# Designing a minibinder against a DUF6429 domain

The site on this DUF6429 domain-containing protein from the Terrabacteria group posed a problem of mixed chemistry. Greasy and aromatic side chains on its strands lay among charged helices and loops, so a binder had to cover nonpolar surface without stranding the polar groups beside it.

Target sequence: MEWDTDKIDEMALAVMFFSMFDEKLFDDTYYARMWKGLSWAITDRMHEKGWIADPRSKNKSVVVSEEGRKLAEELAVKYFARK

Starting binder, a 94-residue minibinder: SKQEARYKKQLKELDKLLEKAEKGPLGLKKSDKGKVRKAVEEIMEFFMKNPKASKKTKLAFIKKKVKENPNNAKVIARLVIMAVPGDLDDDDDQ

Predicted structure:
């Protein structure tokens, strides 16, 4: 069975929108993180796509890029918002 | 060394991040790219040379570099956290 990994990663990002949280860096500067919980294959591809920072760290969460946060929101609206 | 190898990998990551910052939602202007790259590289070098520095010390250095280029403060800060994930982590799991 060949899987559409781009579609898998897109769905993963859409769901992960709901587990994202903002973290304060300093002053009024915030950035998004999300809790880890997916396989290394998925998170490595998300990193290659520029949606998250390198997931290979000791942290329980990973930094989400501005592109990743924006796309996650767009995908969550597309797939999960009631019309 | 392992430290230098990690730093070189992070510099390659920074190249990719700068391209996305110019073309994506961060809105990095092409004319500012050199200054922003220099600021982020200096922060990354500080982290590489001071791996045991406290989170407070690392944040103070970021604030210093951001203050030197206030029009790009957001871009610099967000590129740093993407390029060196984990170096500011002592509180992220609370």
């Amino acid at each position: 069975m060949e899987w559409d990994t781009d579609k898998i990663d897109e769905m993963a990002l859409a769901v992960m929108f709901f587990s994202m949280f903002d973290e304060k860096l300093f002053d009024d500067t915030y950035y998004a993180r999300m809790w880890k919980g997916l396989s290394w294959a998925i998170t490595d591809r998300m990193h290659e796509k520029g949606w998250i920072a390198d997931p290979r760290s000791k942290n329980k969460s990973v930094v989400v890029s501005e592109e990743g946060r924006k796309l996650a929101e767009e995908l969550a609206v597309k797939y999960f918002a009631r019309k | 060394s392992k430290q230098e190898a990690r730093y070189k990998k992070q510099l390659k990551e920074l190249d990719k991040l700068l391209e996305k910052a110019e073309k994506g939602p961060l809105g990095l202007k092409k004319s500012d790219k050199g200054k922003v790259r220099k600021a982020v590289e200096e922060i990354m070098e500080f982290f590489m040379k001071n791996p045991k520095a406290s989170k407070k010390t690392k944040l103070a250095f970021i604030k210093k570099k951001v203050k030197e280029n206030p029009n790009n403060a957001k871009v610099i800060a967000r590129l740093v956290i993407m390029a060196v994930p984990g170096d500011l982590d002592d509180d992220d799991d609370q």

Every structure and binding outcome here came from computation, and none was measured. Each candidate carried substitutions, chosen by a script, in the binder that was the running best at the time.

## 1. M82Q

M82, on the binder's fourth helix, lay against target I52, A53, V63 and S65. Judged against the running best, the M82Q variant's predicted hold on the target was far looser, and it was dropped.

No reliable pose emerged. Glutamine is close to methionine in size, so the likely trouble was burying a polar amide against a mostly nonpolar patch.

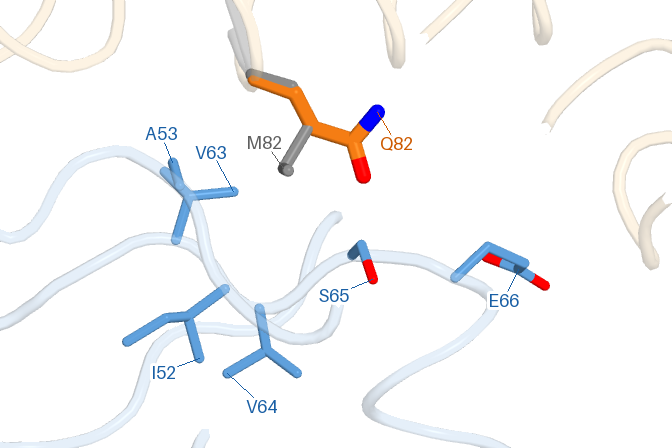
M82Q with target I52, A53 and V63 through E66, showing the old side chain in gray, the new one in orange and the target in blue. Here and below, any dashes link polar atoms that lie close in one sampled model; the text goes by what most predictions agree on, which may be fewer bonds.

## 2. R78K and M82V

R78, also on helix 4, hydrogen-bonded to the backbone of target Y30 and formed a salt bridge with target E66, while M82 covered its patch. With R78K and M82V, predicted binding went down, and neither was kept.

Lysine retained the salt bridge but lost the hydrogen bond. The shorter valine reached only target A53 and S65, and binder D93 lost its backbone bond to target K60. Either substitution could have been responsible.

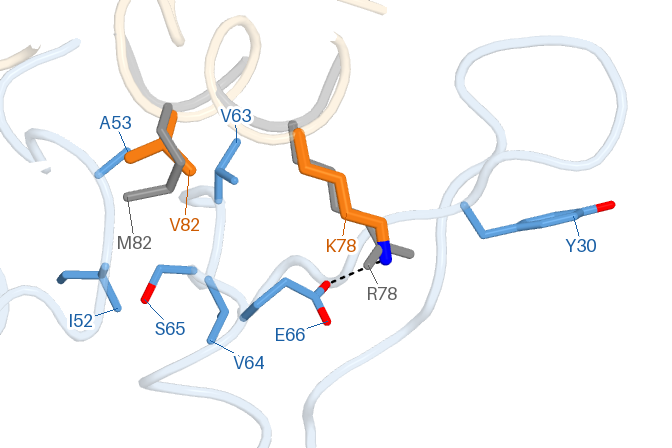
R78K and M82V near target Y30, I52, A53, V63, S65 and E66.

## 3. L59V

L59, on the binder's third helix, rested against target L25. In silico, L59V left affinity about the same, and the starting design remained the running best.

Valine touched target F26 instead, apparently trading one hydrophobic contact for a comparable one.

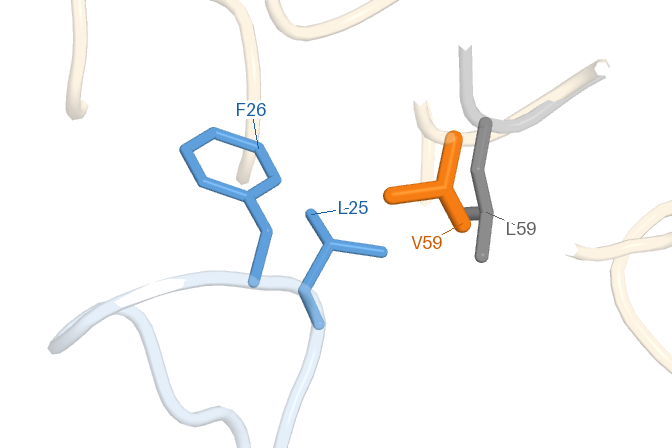
L59V beside target L25 and F26.

## 4. L59A and K63R

Binder L59 met target L25, and binder K63, a turn along helix 3, leaned on target F26. For the L59A and K63R variant, computed affinity was similar to that of the running best, so it was set aside.

Alanine still reached L25, while arginine kept F26 and added a salt bridge to target D27. Binder I62 and V66 picked up target L25 and F26 respectively, and binder K55 paired with target E23. These gains may have offset the smaller side chain at 59.

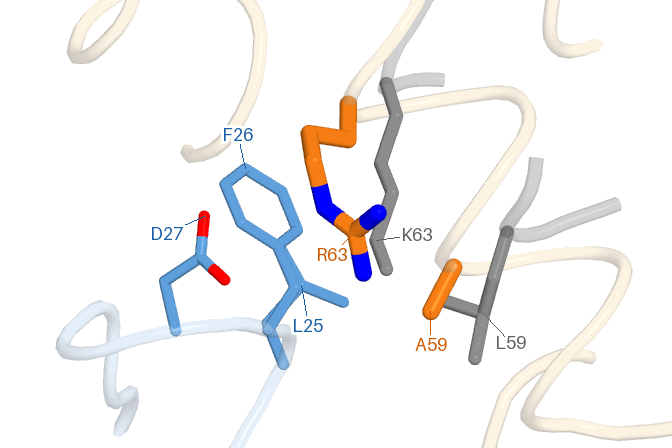
L59A and K63R with target L25, F26 and D27.

## 5. R78H

Binder R78 engaged the target's Y30 backbone and E66 carboxylate. With R78H applied, binding was predicted to be enhanced, and this candidate became the running best.

Histidine lay against target Y31 and E66. The salt bridge and Y30 hydrogen bond were absent from this model, as was the bond from binder D93 to target K60. A compact ring beside the tyrosine plausibly fitted better than a long, flexible cation.

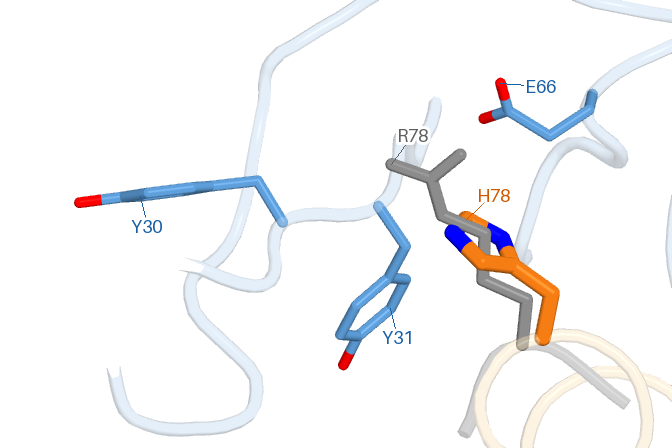
R78H with target Y30, Y31 and E66.

## 6. K63I and H78R

In the running best, binder K63 touched target F26 and paired with D27, while binder H78 met target Y31 and E66. Under K63I and H78R, modelled affinity moved sharply downward, and both were discarded.

Isoleucine kept F26 but could not form the salt bridge. Arginine recovered its Y30 and E66 bonds at the expense of Y31, and binder A77 gained contact with F26. Undoing the previous gain probably contributed, and losing the charge at 63 may have added to the cost.

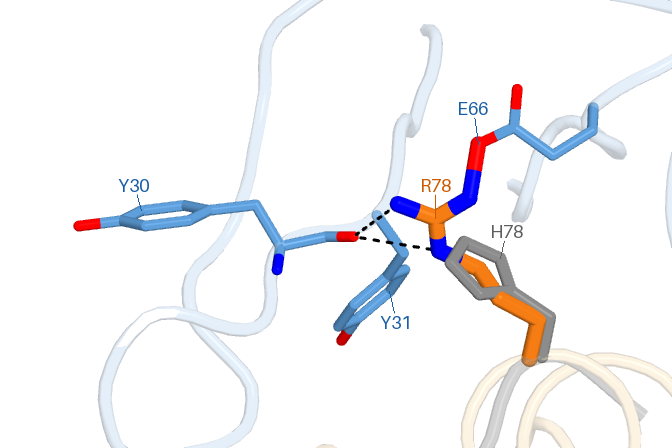
H78R with target Y30, Y31 and E66.

## 7. L59V

Binder L59, still against target L25, was now changed with H78 in place. The L59V variant's computed hold was neither firmer nor looser than the running best's, and leucine stayed.

Valine touched both target L25 and F26. The broader contact brought no clear benefit, suggesting a position tolerant of different aliphatic shapes.

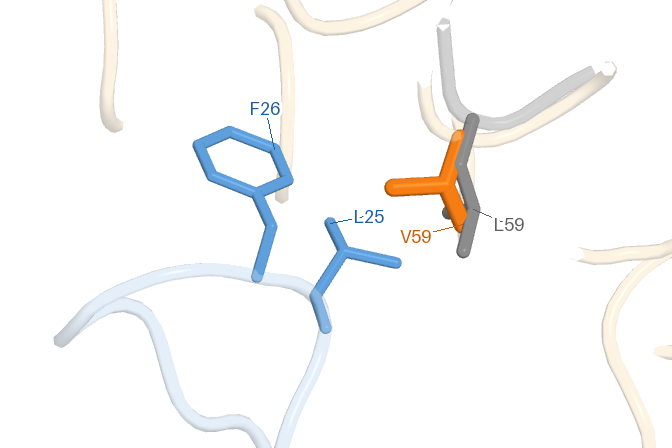
L59V next to target L25 and F26.

## 8. H78Y and M82W

Binder H78 met target Y31 and E66, and binder M82, a turn away, met target I52, A53, V63 and S65. H78Y and M82W sent predicted binding far down, and the pair was rejected.

The complex could not be modelled with confidence. Enlarging both side chains on one helix face may have overcrowded the interface, though neither substitution was tested alone.

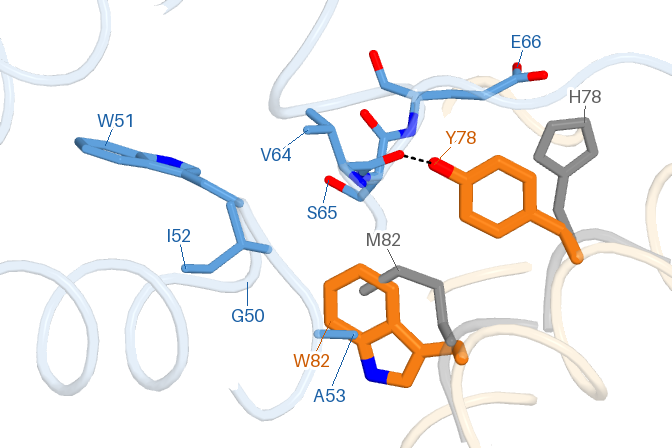
H78Y and M82W near target G50 through A53 and V64 through E66.

## 9. E13R and M82F

E13, on the binder's first helix, touched and hydrogen-bonded to target H47, while M82 occupied its usual patch. In silico, E13R with M82F lowered affinity greatly, leaving the running best unchanged.

Arginine still bonded to H47, though less closely packed. Phenylalanine kept target I52, A53 and S65 but missed V63, and binder D89 lost its hydrogen bond to target N59. A rigid ring may have fitted poorly, but the charge reversal at 13 was an equally open explanation.

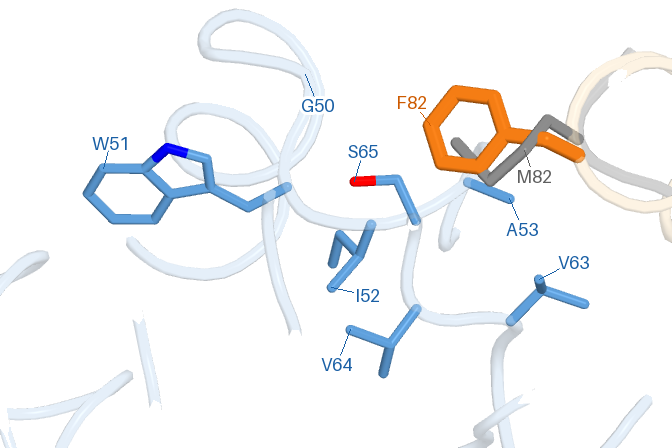
M82F with target G50 through A53 and V63 through S65.

## 10. K20R and V84A

K20, on binder helix 1, bonded to the backbone of target K49 and paired with target E67. V84, in the binder's tail loop, had no persistent target contact. The K20R and V84A variant had higher predicted affinity and became the running best.

Arginine kept those interactions, added a bond to the target's E48 backbone and lay along K49 and G50. A84 stayed clear of the target, and binder D89 lost a salt bridge to target R33. Guanidinium suits the free carbonyls at a helix end, a plausible explanation, although V84A could also have contributed.

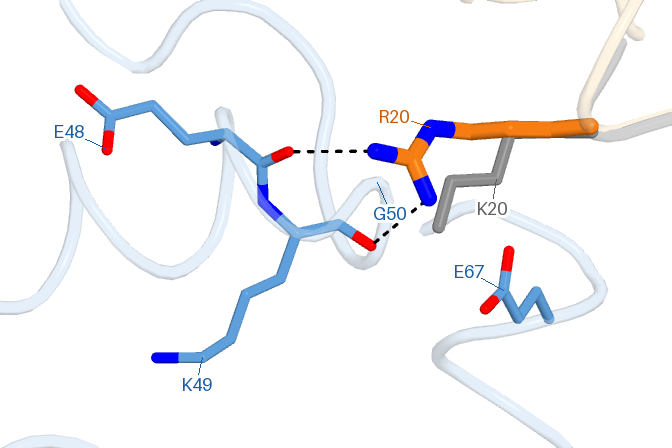
K20R with target E48, K49, G50 and E67.

## 11. V66A

V66, on binder helix 3, only grazed target F26. With V66A applied, binding was predicted to be maintained, and the substitution was not adopted.

Alanine grazed F26 too, while binder K55 paired with target E23 and binder A77 met F26. So marginal a contact probably left little to lose.

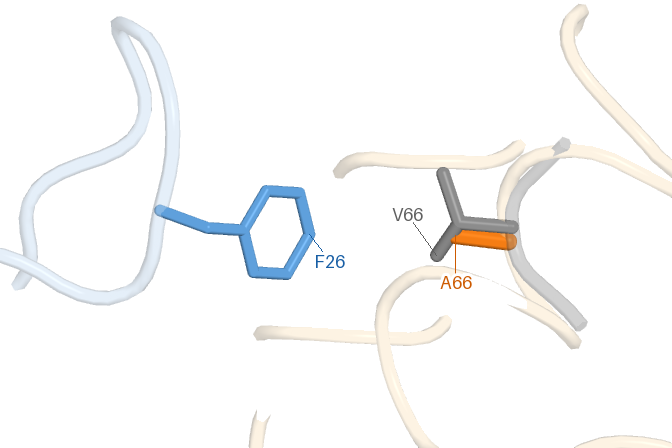
V66A beside target F26.

## 12. M44L and D87V

Neither M44, on binder helix 2, nor D87, in the tail loop, touched the target consistently. Under M44L and D87V, computed affinity moved upward, and both were carried forward.

Neither new residue made a lasting contact, and binder M82 lost its contact with target V63. The contacts did not explain the gain.

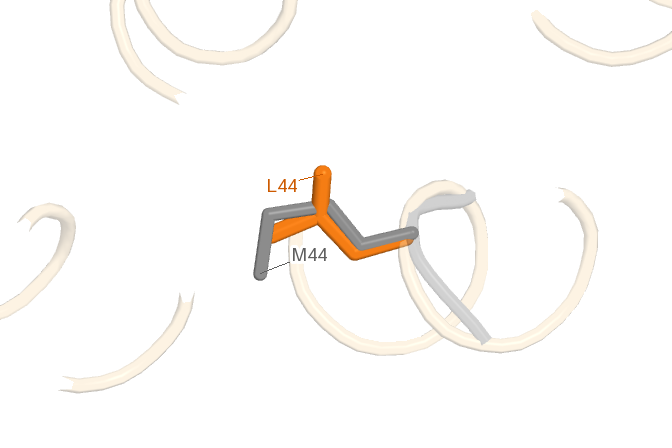
M44L, with no target residue close enough to be drawn.

## 13. A77P and V80T

On binder helix 4, A77 brushed target L25 and T29, while V80 made no regular contact. Judged against the running best, the A77P and V80T variant's predicted hold was much looser, and it was dropped.

No trustworthy pose was found. Proline lacks the backbone NH that helices rely on and may have distorted this one, though this candidate alone could not separate the substitutions.

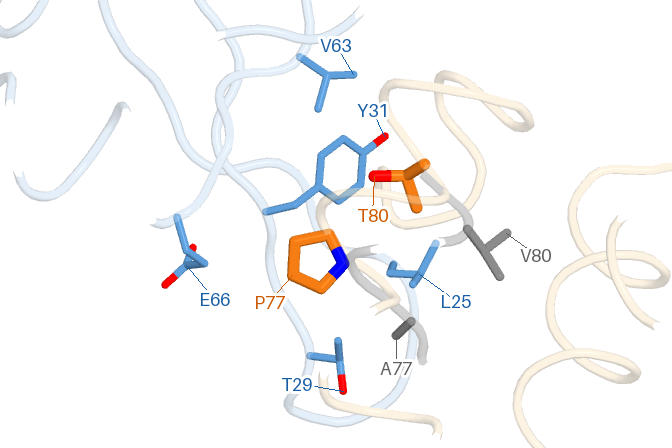
A77P and V80T, laid onto the earlier design's pose, with target L25, T29, Y31, V63 and E66.

## 14. A77E

Binder A77 sat just within reach of target L25 and T29. A77E brought predicted binding down, so alanine stayed.

Glutamate pressed against target L25, F26 and T29 and hydrogen-bonded to T29, while binder L59 gained F26. However, binder K74 lost contact with target E66, and H78 lost a Y30 backbone bond that it made in the running best. A larger, charged group beside hydrophobic residues probably nudged helix 4 out of place.

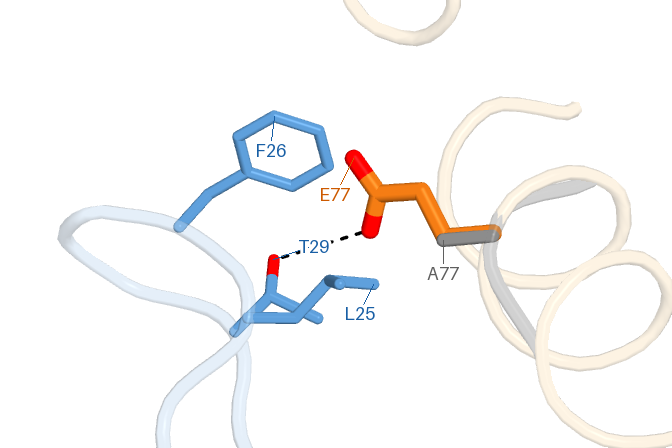
A77E with target L25, F26 and T29.

## 15. V80T

Binder V80 had no stable partner on the target. In silico, V80T alone did not appreciably alter affinity, and it was not retained.

Threonine, similar in shape, also stayed off the target. This pointed to proline as the main cause of the loss in candidate 13.

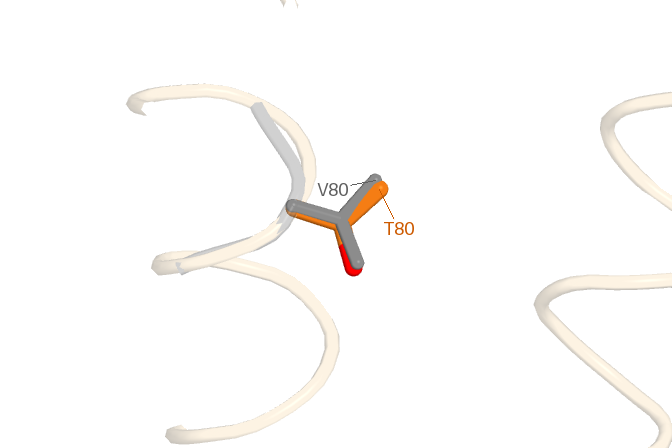
V80T, with no target residue near enough to be drawn.

## 16. L59V and G86E

Binder L59 touched target L25, and G86, in the tail loop, made no steady contact. For the L59V and G86E variant, predicted affinity was higher, making it the running best.

Valine met target L25 and F26, while E86 found no lasting partner. Binder V66 settled against F26 and binder L88 against target Y31. Since L59V had been neutral in earlier backgrounds, G86E or the combination may have helped, perhaps by repositioning the tail.

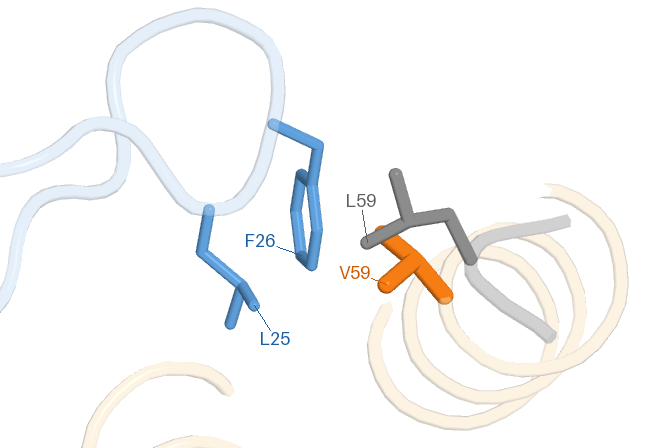
L59V against target L25 and F26.

That candidate was the best overall, combining K20R, M44L, L59V, R78H, V84A, G86E and D87V. It had a confidently modelled interface and was predicted to bind far better than the starting design.

Final binder: SKQEARYKKQLKELDKLLERAEKGPLGLKKSDKGKVRKAVEEILEFFMKNPKASKKTKVAFIKKKVKENPNNAKVIAHLVIMAAPEVLDDDDDQ

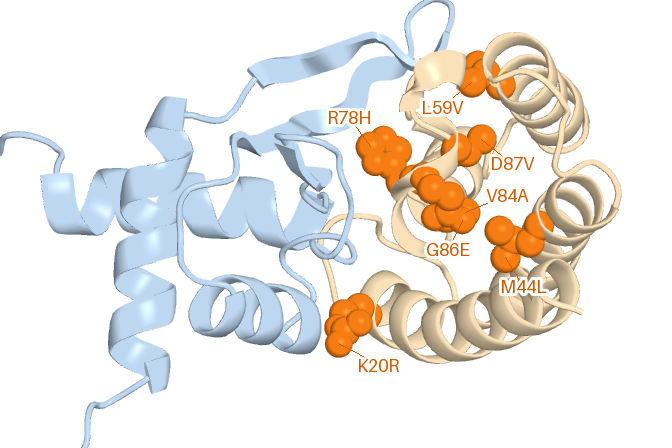
The whole final complex, with the target pale blue, the binder pale orange and side chains that differ from the start as orange spheres.

The predictions favored an interface centered on binder helix 4. They preferred histidine to arginine at 78, against target Y31 and E66, and flexible, nonpolar methionine at 82, over target I52, A53 and S65. Small alanine suited 77. Binder I81, against target L25, Y31 and V63, and K74, paired with target E66, completed this face but were never varied.

On helix 3, the models favored covering target L25 and F26 with aliphatic residues at binder 59, 62 and 66, with latitude in size at 59 and 66, and keeping a cation at 63 near target D27. On helix 1, the best design placed R20 at the target's E48 backbone, E13 at target H47 and K9 at target D54. Its tail laid L88 on target Y31 and bonded D89 to target N59.

The predictions argued against glutamine at binder 82 and proline or glutamate at 77. Valine or aromatics at 82 and isoleucine at 63 also fared poorly, though only in paired substitutions. Extra contacts did not reliably improve predicted binding, and some gains came from residues that stayed off the target.